Biochemist: What surface does this minibinder cover on the bacterial NADP-dependent 3-hydroxy acid dehydrogenase YdfG?

The target sequence is MASRQTTHWLITGVSSGFGRILAQAALARGDSVVGTLRRTSQISEFEALAPGRAHGVQLDVTDAECIDPAVTKSIAALGHIDILVNNAGYGLFGAIEEATAQELQQVMDTNFTGPLRLIQAVLPHMRARKQGHIINFSSLAGMIGMPGVGLYCSAKFALEGMSESLAKELAPFGIEVTLIEPGGFRTNFASSSLAIVANPIAAYDATPAGQTRKHISGYAGHEPGDPVKGMQAILDMLDAPKAPLRLVLGADAVAAIRGKLGQVRAEIDSWESTSVATAFA

The starting binder, 71 residues long, is MKTLSEILKSKDPYEMHLFQFEMFDLAVEKGHDPDEFSLAFDKVYIEYSKYLENIDDENIKKMEEILKKFL

Predicted starting complex, target first:
Amino acid sequence: MASRQTTHWLITGVSSGFGRILAQAALARGDSVVGTLRRTSQISEFEALAPGRAHGVQLDVTDAECIDPAVTKSIAALGHIDILVNNAGYGLFGAIEEATAQELQQVMDTNFTGPLRLIQAVLPHMRARKQGHIINFSSLAGMIGMPGVGLYCSAKFALEGMSESLAKELAPFGIEVTLIEPGGFRTNFASSSLAIVANPIAAYDATPAGQTRKHISGYAGHEPGDPVKGMQAILDMLDAPKAPLRLVLGADAVAAIRGKLGQVRAEIDSWESTSVATAFA
Amino acid sequence: MKTLSEILKSKDPYEMHLFQFEMFDLAVEKGHDPDEFSLAFDKVYIEYSKYLENIDDENIKKMEEILKKFL
């Protein structure tokens, strides 16, 4: 029986949620996956999903010194990396003023700097092969600032800006970049990948920011999005002739992003005569 | 809590997002299934997205009809 050509994945954060589901879907179609997990105790369960094709690597993406060794191990296990998926991340809920310096640093390191370091570590390998695909999990929060999640939004906005630049840089090498922009999906995000600021400020309680941190616990687990369908949409995208820079997932995300783009356009239109009248005479 | 009409006039996606959370809490308080509400509001977002592209009373009426069950 002739073997099917397989895809070799490095996926961060495969213990639960989108990362686990995407890894399972890739494995189910015969691909090989290195999945990263924060705890070594989680490795055997992941590898049991497809012995010989599922490989676990312990990695906290915020540990800069561990990035290069983890990529080296991944290449050794897979032979090469076709797709890097930056999925590991978490949400931070609270007004911007309510976050500690440590909470700020952690959300930026996990959601932005860690992905950036992994990209830098993988790119020499992909560039030498003149092929690859970098998939960065963002959010509708990467396109829209919202009260009560402003630092999470900040990290995802940074990821969006970096990914736009990166896509243009890598096109000459045949390497693609795609941002995944999900809305509300029913994953374990609210139980294991959600943090609420430790030091709430009472003045925010009745404001939109305070209401957001109050509401999230009751809403969690009741999101409309089906993560299996979400990850299938990614596989469908990869089978298409041309992958987009952005794959938006969920009607809520589509509507919110359209609304944000409309607001920016309207503001530019409203102030255009002022804006364009700034050149030297 | 703002009305749907007030939300639509603002054209602010944050206002619709806040409305979603307020309606979710209200629906749960009135004994509705939270999963059923969330799936229904997903359809409201579909119509709202169309409204944002092409202001049309038909989309407003559809959003109102979807939400009627939960009021």

Structural biologist: It covers two helical stretches and nearby loops. Binder helix 2 lies mainly against the target helix bearing H215 and Y219. Binder helix 3 runs from the target's loop residues H222 and P224 to the helix bearing A251, A255 and R258. All structures and binding effects here are computed predictions, not measurements.

Biochemist: What happens with H17→Y + F24→R + Y45→F?

Structural biologist: Binder H17 grazes target M146, F24 rests on target G218, Y219 and H222, and Y45 covers target A251, D252 and A255. Computed binding is essentially unchanged, so the starting design remains the incumbent, our best so far. Y17 reaches target L140 and hydrogen-bonds to D252, R24 bonds to the G218 backbone but leaves H222, and F45 keeps the same partners. Binder Q20 loses its hydrogen bond to target Y219. Gains and losses may cancel.

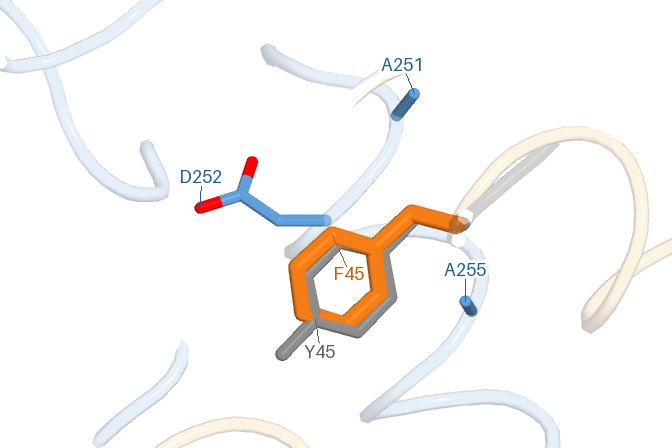
Y45→F is shown beside target A251, D252 and A255, with the old side chain gray, the new one orange and target residues blue. Each close-up shows one of several predicted models, with close polar atoms joined by dashes; some don't hold up in repeat predictions, and the text doesn't count them.

Biochemist: What about D25→I?

Structural biologist: Binder D25, on helix 2, hydrogen-bonds to target H215. The mutation is expected to enhance affinity, and this mutant becomes the incumbent. Isoleucine lies against H215, while binder L18 gains contact with target P208. Nonpolar contact with the histidine ring can apparently stand in for the hydrogen bond.

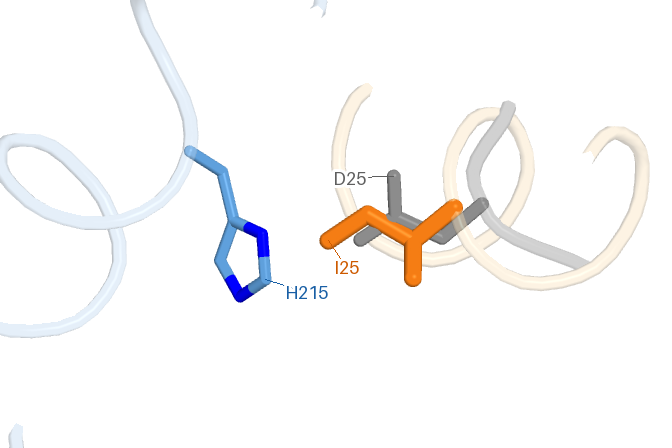
D25→I is shown beside target H215.

Biochemist: And I25→D + S49→A + L52→I?

Structural biologist: Binder I25 leans on target H215. On helix 3, S49 touches target A255 and hydrogen-bonds to R258, which binder L52 also contacts. Computed binding goes up, and all three mutations carry forward. D25 regains its hydrogen bond, A49 meets target V254 and A255 while bonding to R258 through its backbone, and I52 stays against R258.

Since position 25 is back where it began, the advantage over the start belongs to the other two mutations together. Alanine favors helices and may suit that small nonpolar patch, but its share isn't isolated.

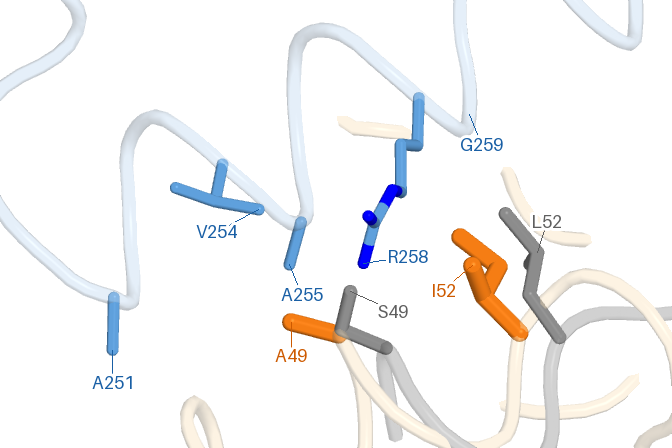
S49→A + L52→I is shown with target V254, A255 and R258.

Biochemist: How does H17→M + L18→M fare?

Structural biologist: On binder helix 2, H17 now has no consistent partner, and L18 only brushes target Q211 and H215. There is a predicted gain, making this the incumbent. M17 settles against target M146, and M18 makes fuller contact with Q211 and H215. Flexible methionines plausibly fill space the earlier residues leave open, though either could account for most of the effect.

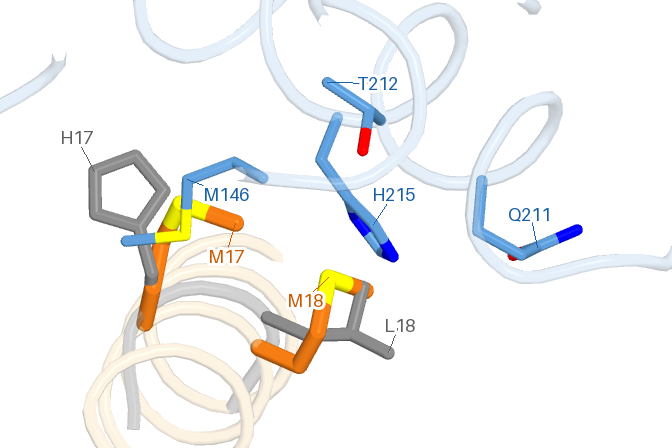
H17→M + L18→M is shown with target M146, Q211, T212 and H215.

Biochemist: What does F24→M + Y45→I + E53→D do?

Structural biologist: Binder F24 covers target G218, Y219 and H222, and Y45 covers target A251, D252 and A255. The binder's loop residue E53 only skims target R258 in this design. Computed binding goes down sharply, so the incumbent stays. M24 loses G218, I45 loses A255, and D53 has no lasting contact. The bond from binder Q20 to target Y219 also disappears. Thinning several contacts at once may be responsible, but this mutant alone can't apportion the cost.

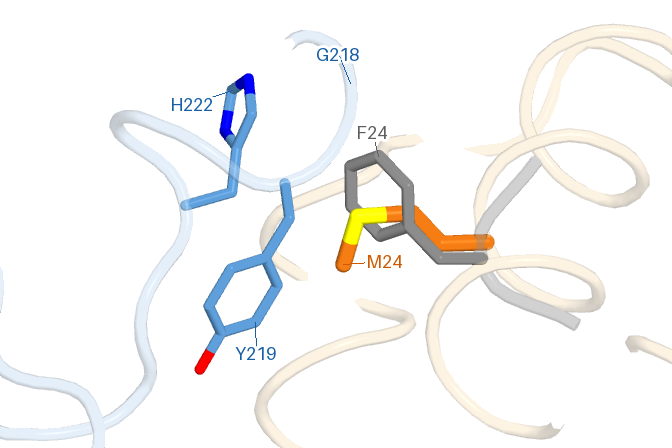
F24→M is shown with target G218, Y219 and H222.

Biochemist: What about M17→L?

Structural biologist: Binder M17 sits against target M146. The predicted effect is neutral, and methionine is retained. Leucine reaches the same partner, suggesting that either aliphatic side chain serves this spot.

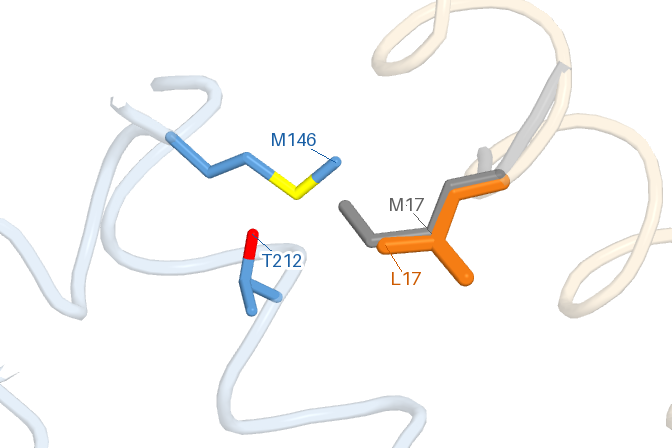
M17→L is shown near target M146 and T212.

Biochemist: And F21→K?

Structural biologist: Binder F21, on helix 2, nestles against target H215, I216 and Y219. The predicted loss is large, and the mutation is dropped. Lysine still touches H215 and Y219 but misses I216, and binder S38 slips off target P224. The likely problem is replacing a broad nonpolar ring with a narrow chain whose charge is costly to shield from water.

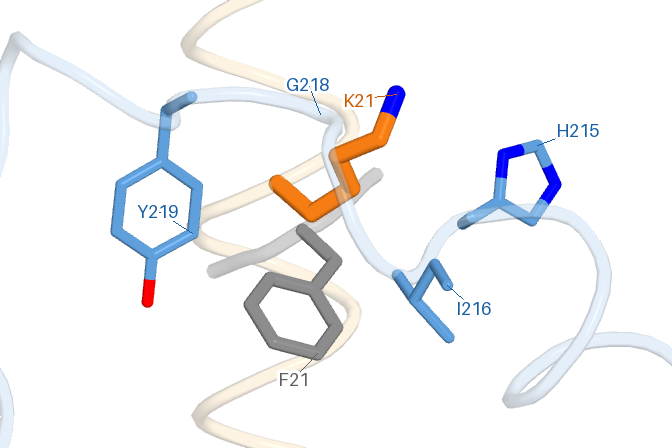
F21→K is shown with target H215, I216, G218 and Y219.

Biochemist: How about D12→T?

Structural biologist: Binder D12 lies in the loop before helix 2, in marginal contact with target Q263. This is expected to reduce affinity, so D12 stays. Threonine's own contact is equally marginal, but others shift: binder P13 loses target I144 and binder Y14 loses target P208, despite some gains farther along the helix. Aspartate often stabilizes the start of a helix, so the effect may be indirect, though the contacts don't establish that.

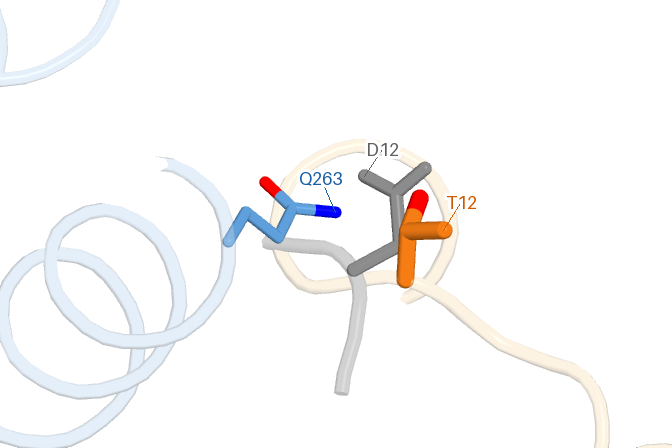
D12→T is shown near target Q263.

Biochemist: What does F24→M do alone?

Structural biologist: The binder's ring spans target G218, Y219 and H222. Computed binding holds about level, and F24 is kept. Methionine retains Y219 and H222, while the G218 contact and binder Q20's hydrogen bond vanish, and binder Y14 gains a bond to the target P208 backbone. The earlier triple mutant's large predicted loss therefore probably involves Y45→I, E53→D or an interaction among its mutations.

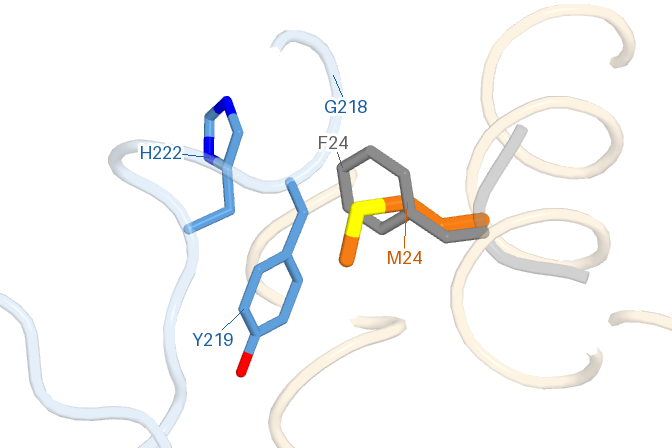
F24→M is shown against target G218, Y219 and H222.

Biochemist: And K11→Q + E22→T + F24→Y?

Structural biologist: Binder K11, in a loop, grazes target G259 and Q263, E22 grazes target H215, and F24 occupies the patch just described. The predicted effect is negative, so none is adopted. Q11 remains peripheral, T22 has no regular partner, and Y24 keeps Y219 and H222 while hydrogen-bonding to the target G218 backbone. These contacts don't explain the decline, but an added hydrogen bond evidently guarantees nothing.

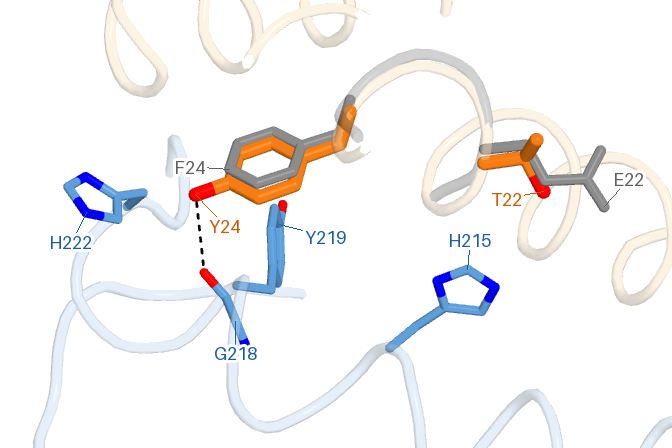
E22→T + F24→Y is shown with target H215, G218, Y219 and H222.

Biochemist: What happens with K68→E?

Structural biologist: Binder K68, on helix 4, lies away from the target. Predicted affinity is about the same, and the incumbent stands. Glutamate makes no contact either, which probably explains why the charge reversal is tolerated.

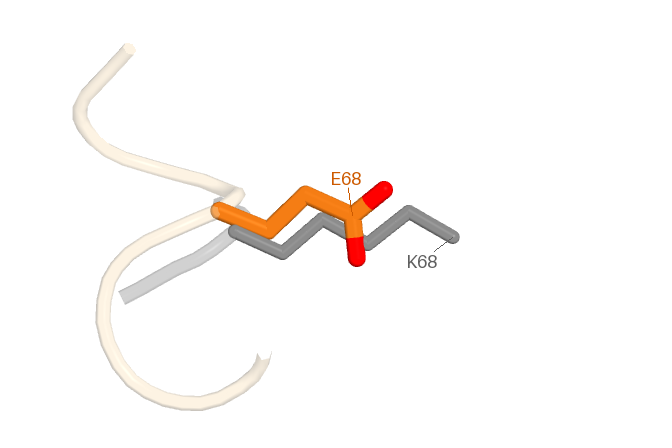
K68→E is shown with no target residue close enough to draw.

Biochemist: And Y45→F by itself?

Structural biologist: Binder Y45 lies across target A251, D252 and A255. There is no appreciable predicted change, so tyrosine stays. Phenylalanine covers the same residues, suggesting that the hydroxyl is dispensable.

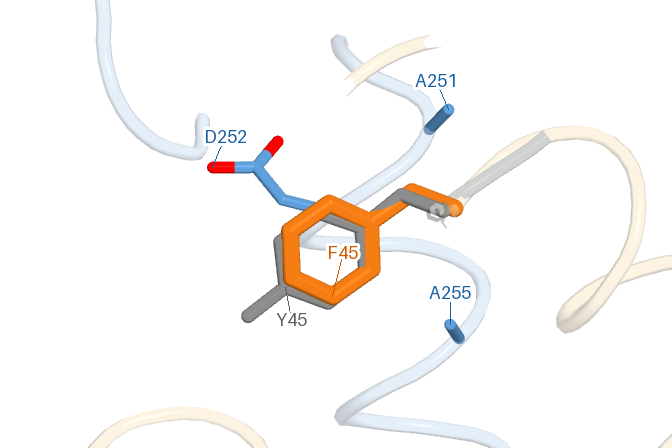
Y45→F is shown with target A251, D252 and A255.

Biochemist: How does E22→D + I46→L fare?

Structural biologist: Binder E22 brushes target H215, and I46, on helix 3, touches target A251. Computed binding hardly moves, and neither is carried forward. Both replacements preserve those contacts, as conservative swaps often do. Binder D25 loses its hydrogen bond to H215, another hint that this bond isn't essential.

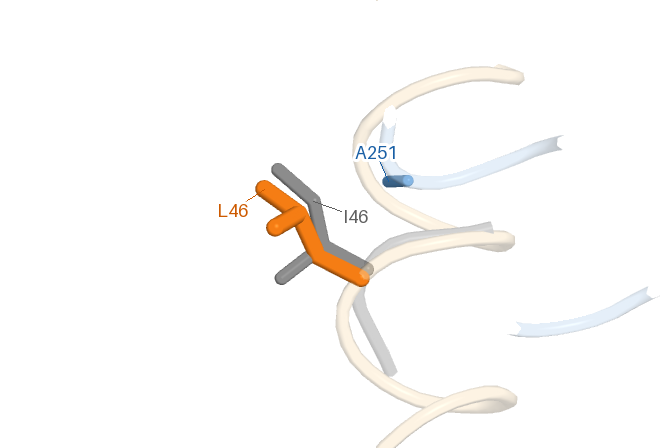
I46→L is shown beside target A251.

Biochemist: What about E22→K?

Structural biologist: Binder E22 has just that glancing contact with target H215. The predicted effect is neutral, leaving the incumbent in place. Lysine only skims target Q211 and H215, so charge seems to matter little at this edge.

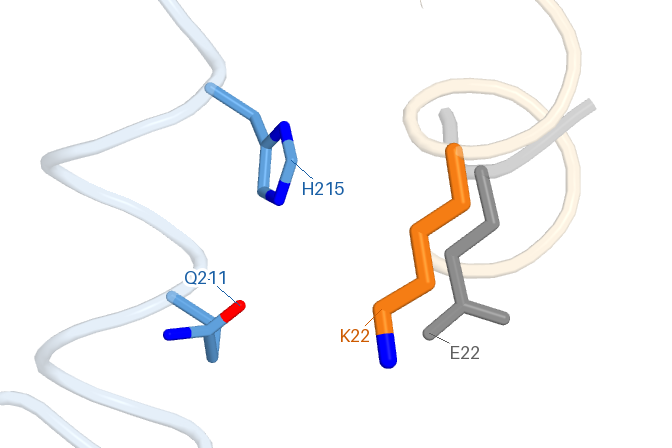
E22→K is shown near target Q211 and H215.

Biochemist: And D12→N + E22→V + Y45→A?

Structural biologist: Binder D12 and E22 lightly touch target Q263 and H215, respectively, while Y45 spans target A251, D252 and A255. Computed binding goes down, and the mutant is set aside. N12 stays marginal, V22 makes fuller contact with H215, and A45 no longer reaches A255. Losing the ring or the loop aspartate could each contribute, but their effects aren't separated.

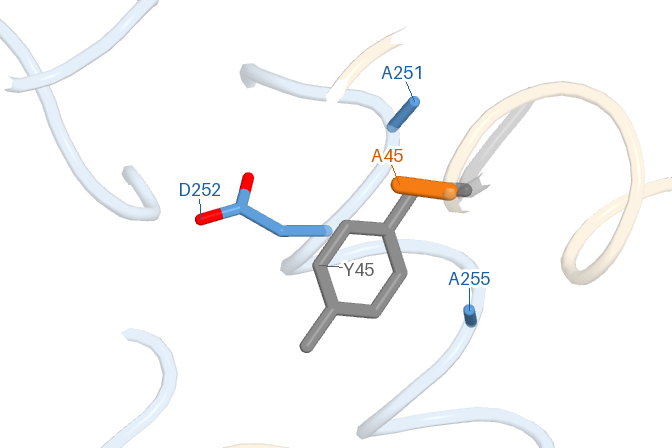
Y45→A is shown with target A251, D252 and A255.

Biochemist: What does P13→L + D35→N do?

Structural biologist: Binder P13, at the start of helix 2, fits among target I144, A256, G259 and K260. Binder D35, on helix 3, forms a salt bridge with target R186 and a hydrogen bond to H222. The pair is expected to reduce affinity greatly and isn't kept. Leucine loses G259 and K260, while neutral asparagine keeps the hydrogen bond but gives up the salt bridge. Proline's compact fit, the charge pairing or both may matter.

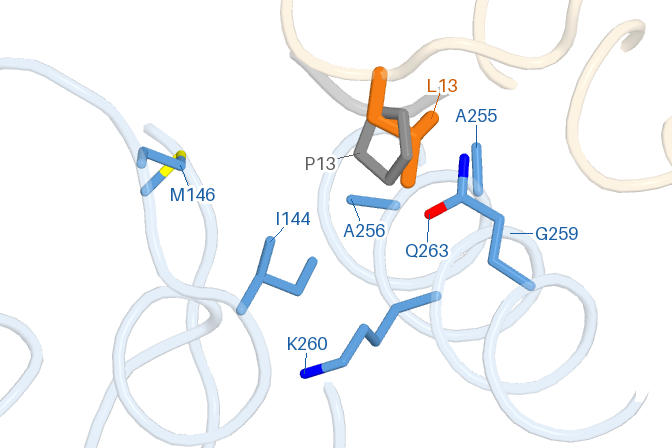
P13→L is shown with target I144, A256, G259 and K260.

Biochemist: How about Y14→V + I52→H?

Structural biologist: Binder Y14 contacts target P147 and P208, and I52 rests against target R258. Computed binding is roughly unchanged, so the incumbent remains. Valine keeps only P147, and histidine merely grazes R258 and G259. Binder F21 also loses target Y219, but binder M17, M18 and F24 pick up target L140, P208 and H215, respectively, which may compensate.

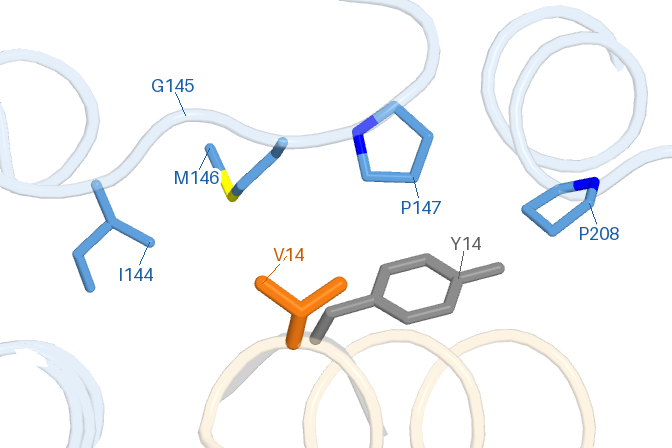
Y14→V is shown with target M146, P147 and P208.

Biochemist: Which design comes out best overall?

Structural biologist: The one carrying H17→M + L18→M + S49→A + L52→I. It shows a large predicted gain over the start, and its interface is modelled with confidence.

Its sequence is MKTLSEILKSKDPYEMMMFQFEMFDLAVEKGHDPDEFSLAFDKVYIEYAKYIENIDDENIKKMEEILKKFL

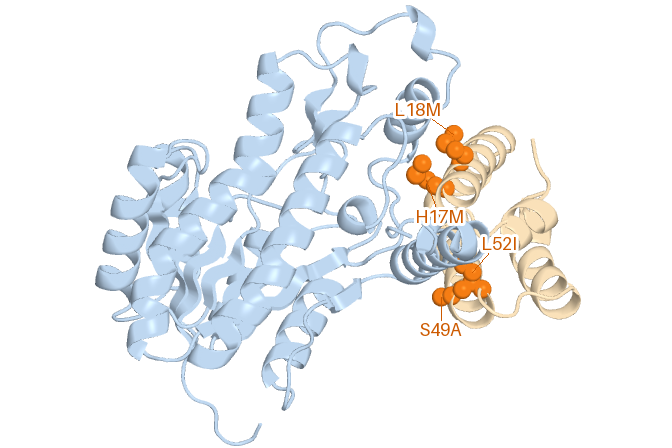
The whole final complex is shown with the target pale blue, the binder pale orange and side chains that differ from the start as orange spheres.

Biochemist: So what does this target want from a binder?

Structural biologist: The predictions favor broad nonpolar contact along both binder helices. On helix 2, that means F21 against target H215, I216 and Y219, methionine or leucine at 17 against target M146, and methionine at 18 by target Q211 and H215. Position 24 accepts phenylalanine or methionine. On helix 3, they favor an aromatic ring at 45 and the pairing of A49 with I52 along target V254, A255 and R258.

They also favor keeping binder D12, P13 and D35, the last opposite target R186, although P13 and D35 are only changed together. Binder positions 22 and 68 tolerate charge reversal. The changes to avoid are lysine at 21, threonine at 12, replacing P13 and D35 together, and combinations that strip the ring from 45.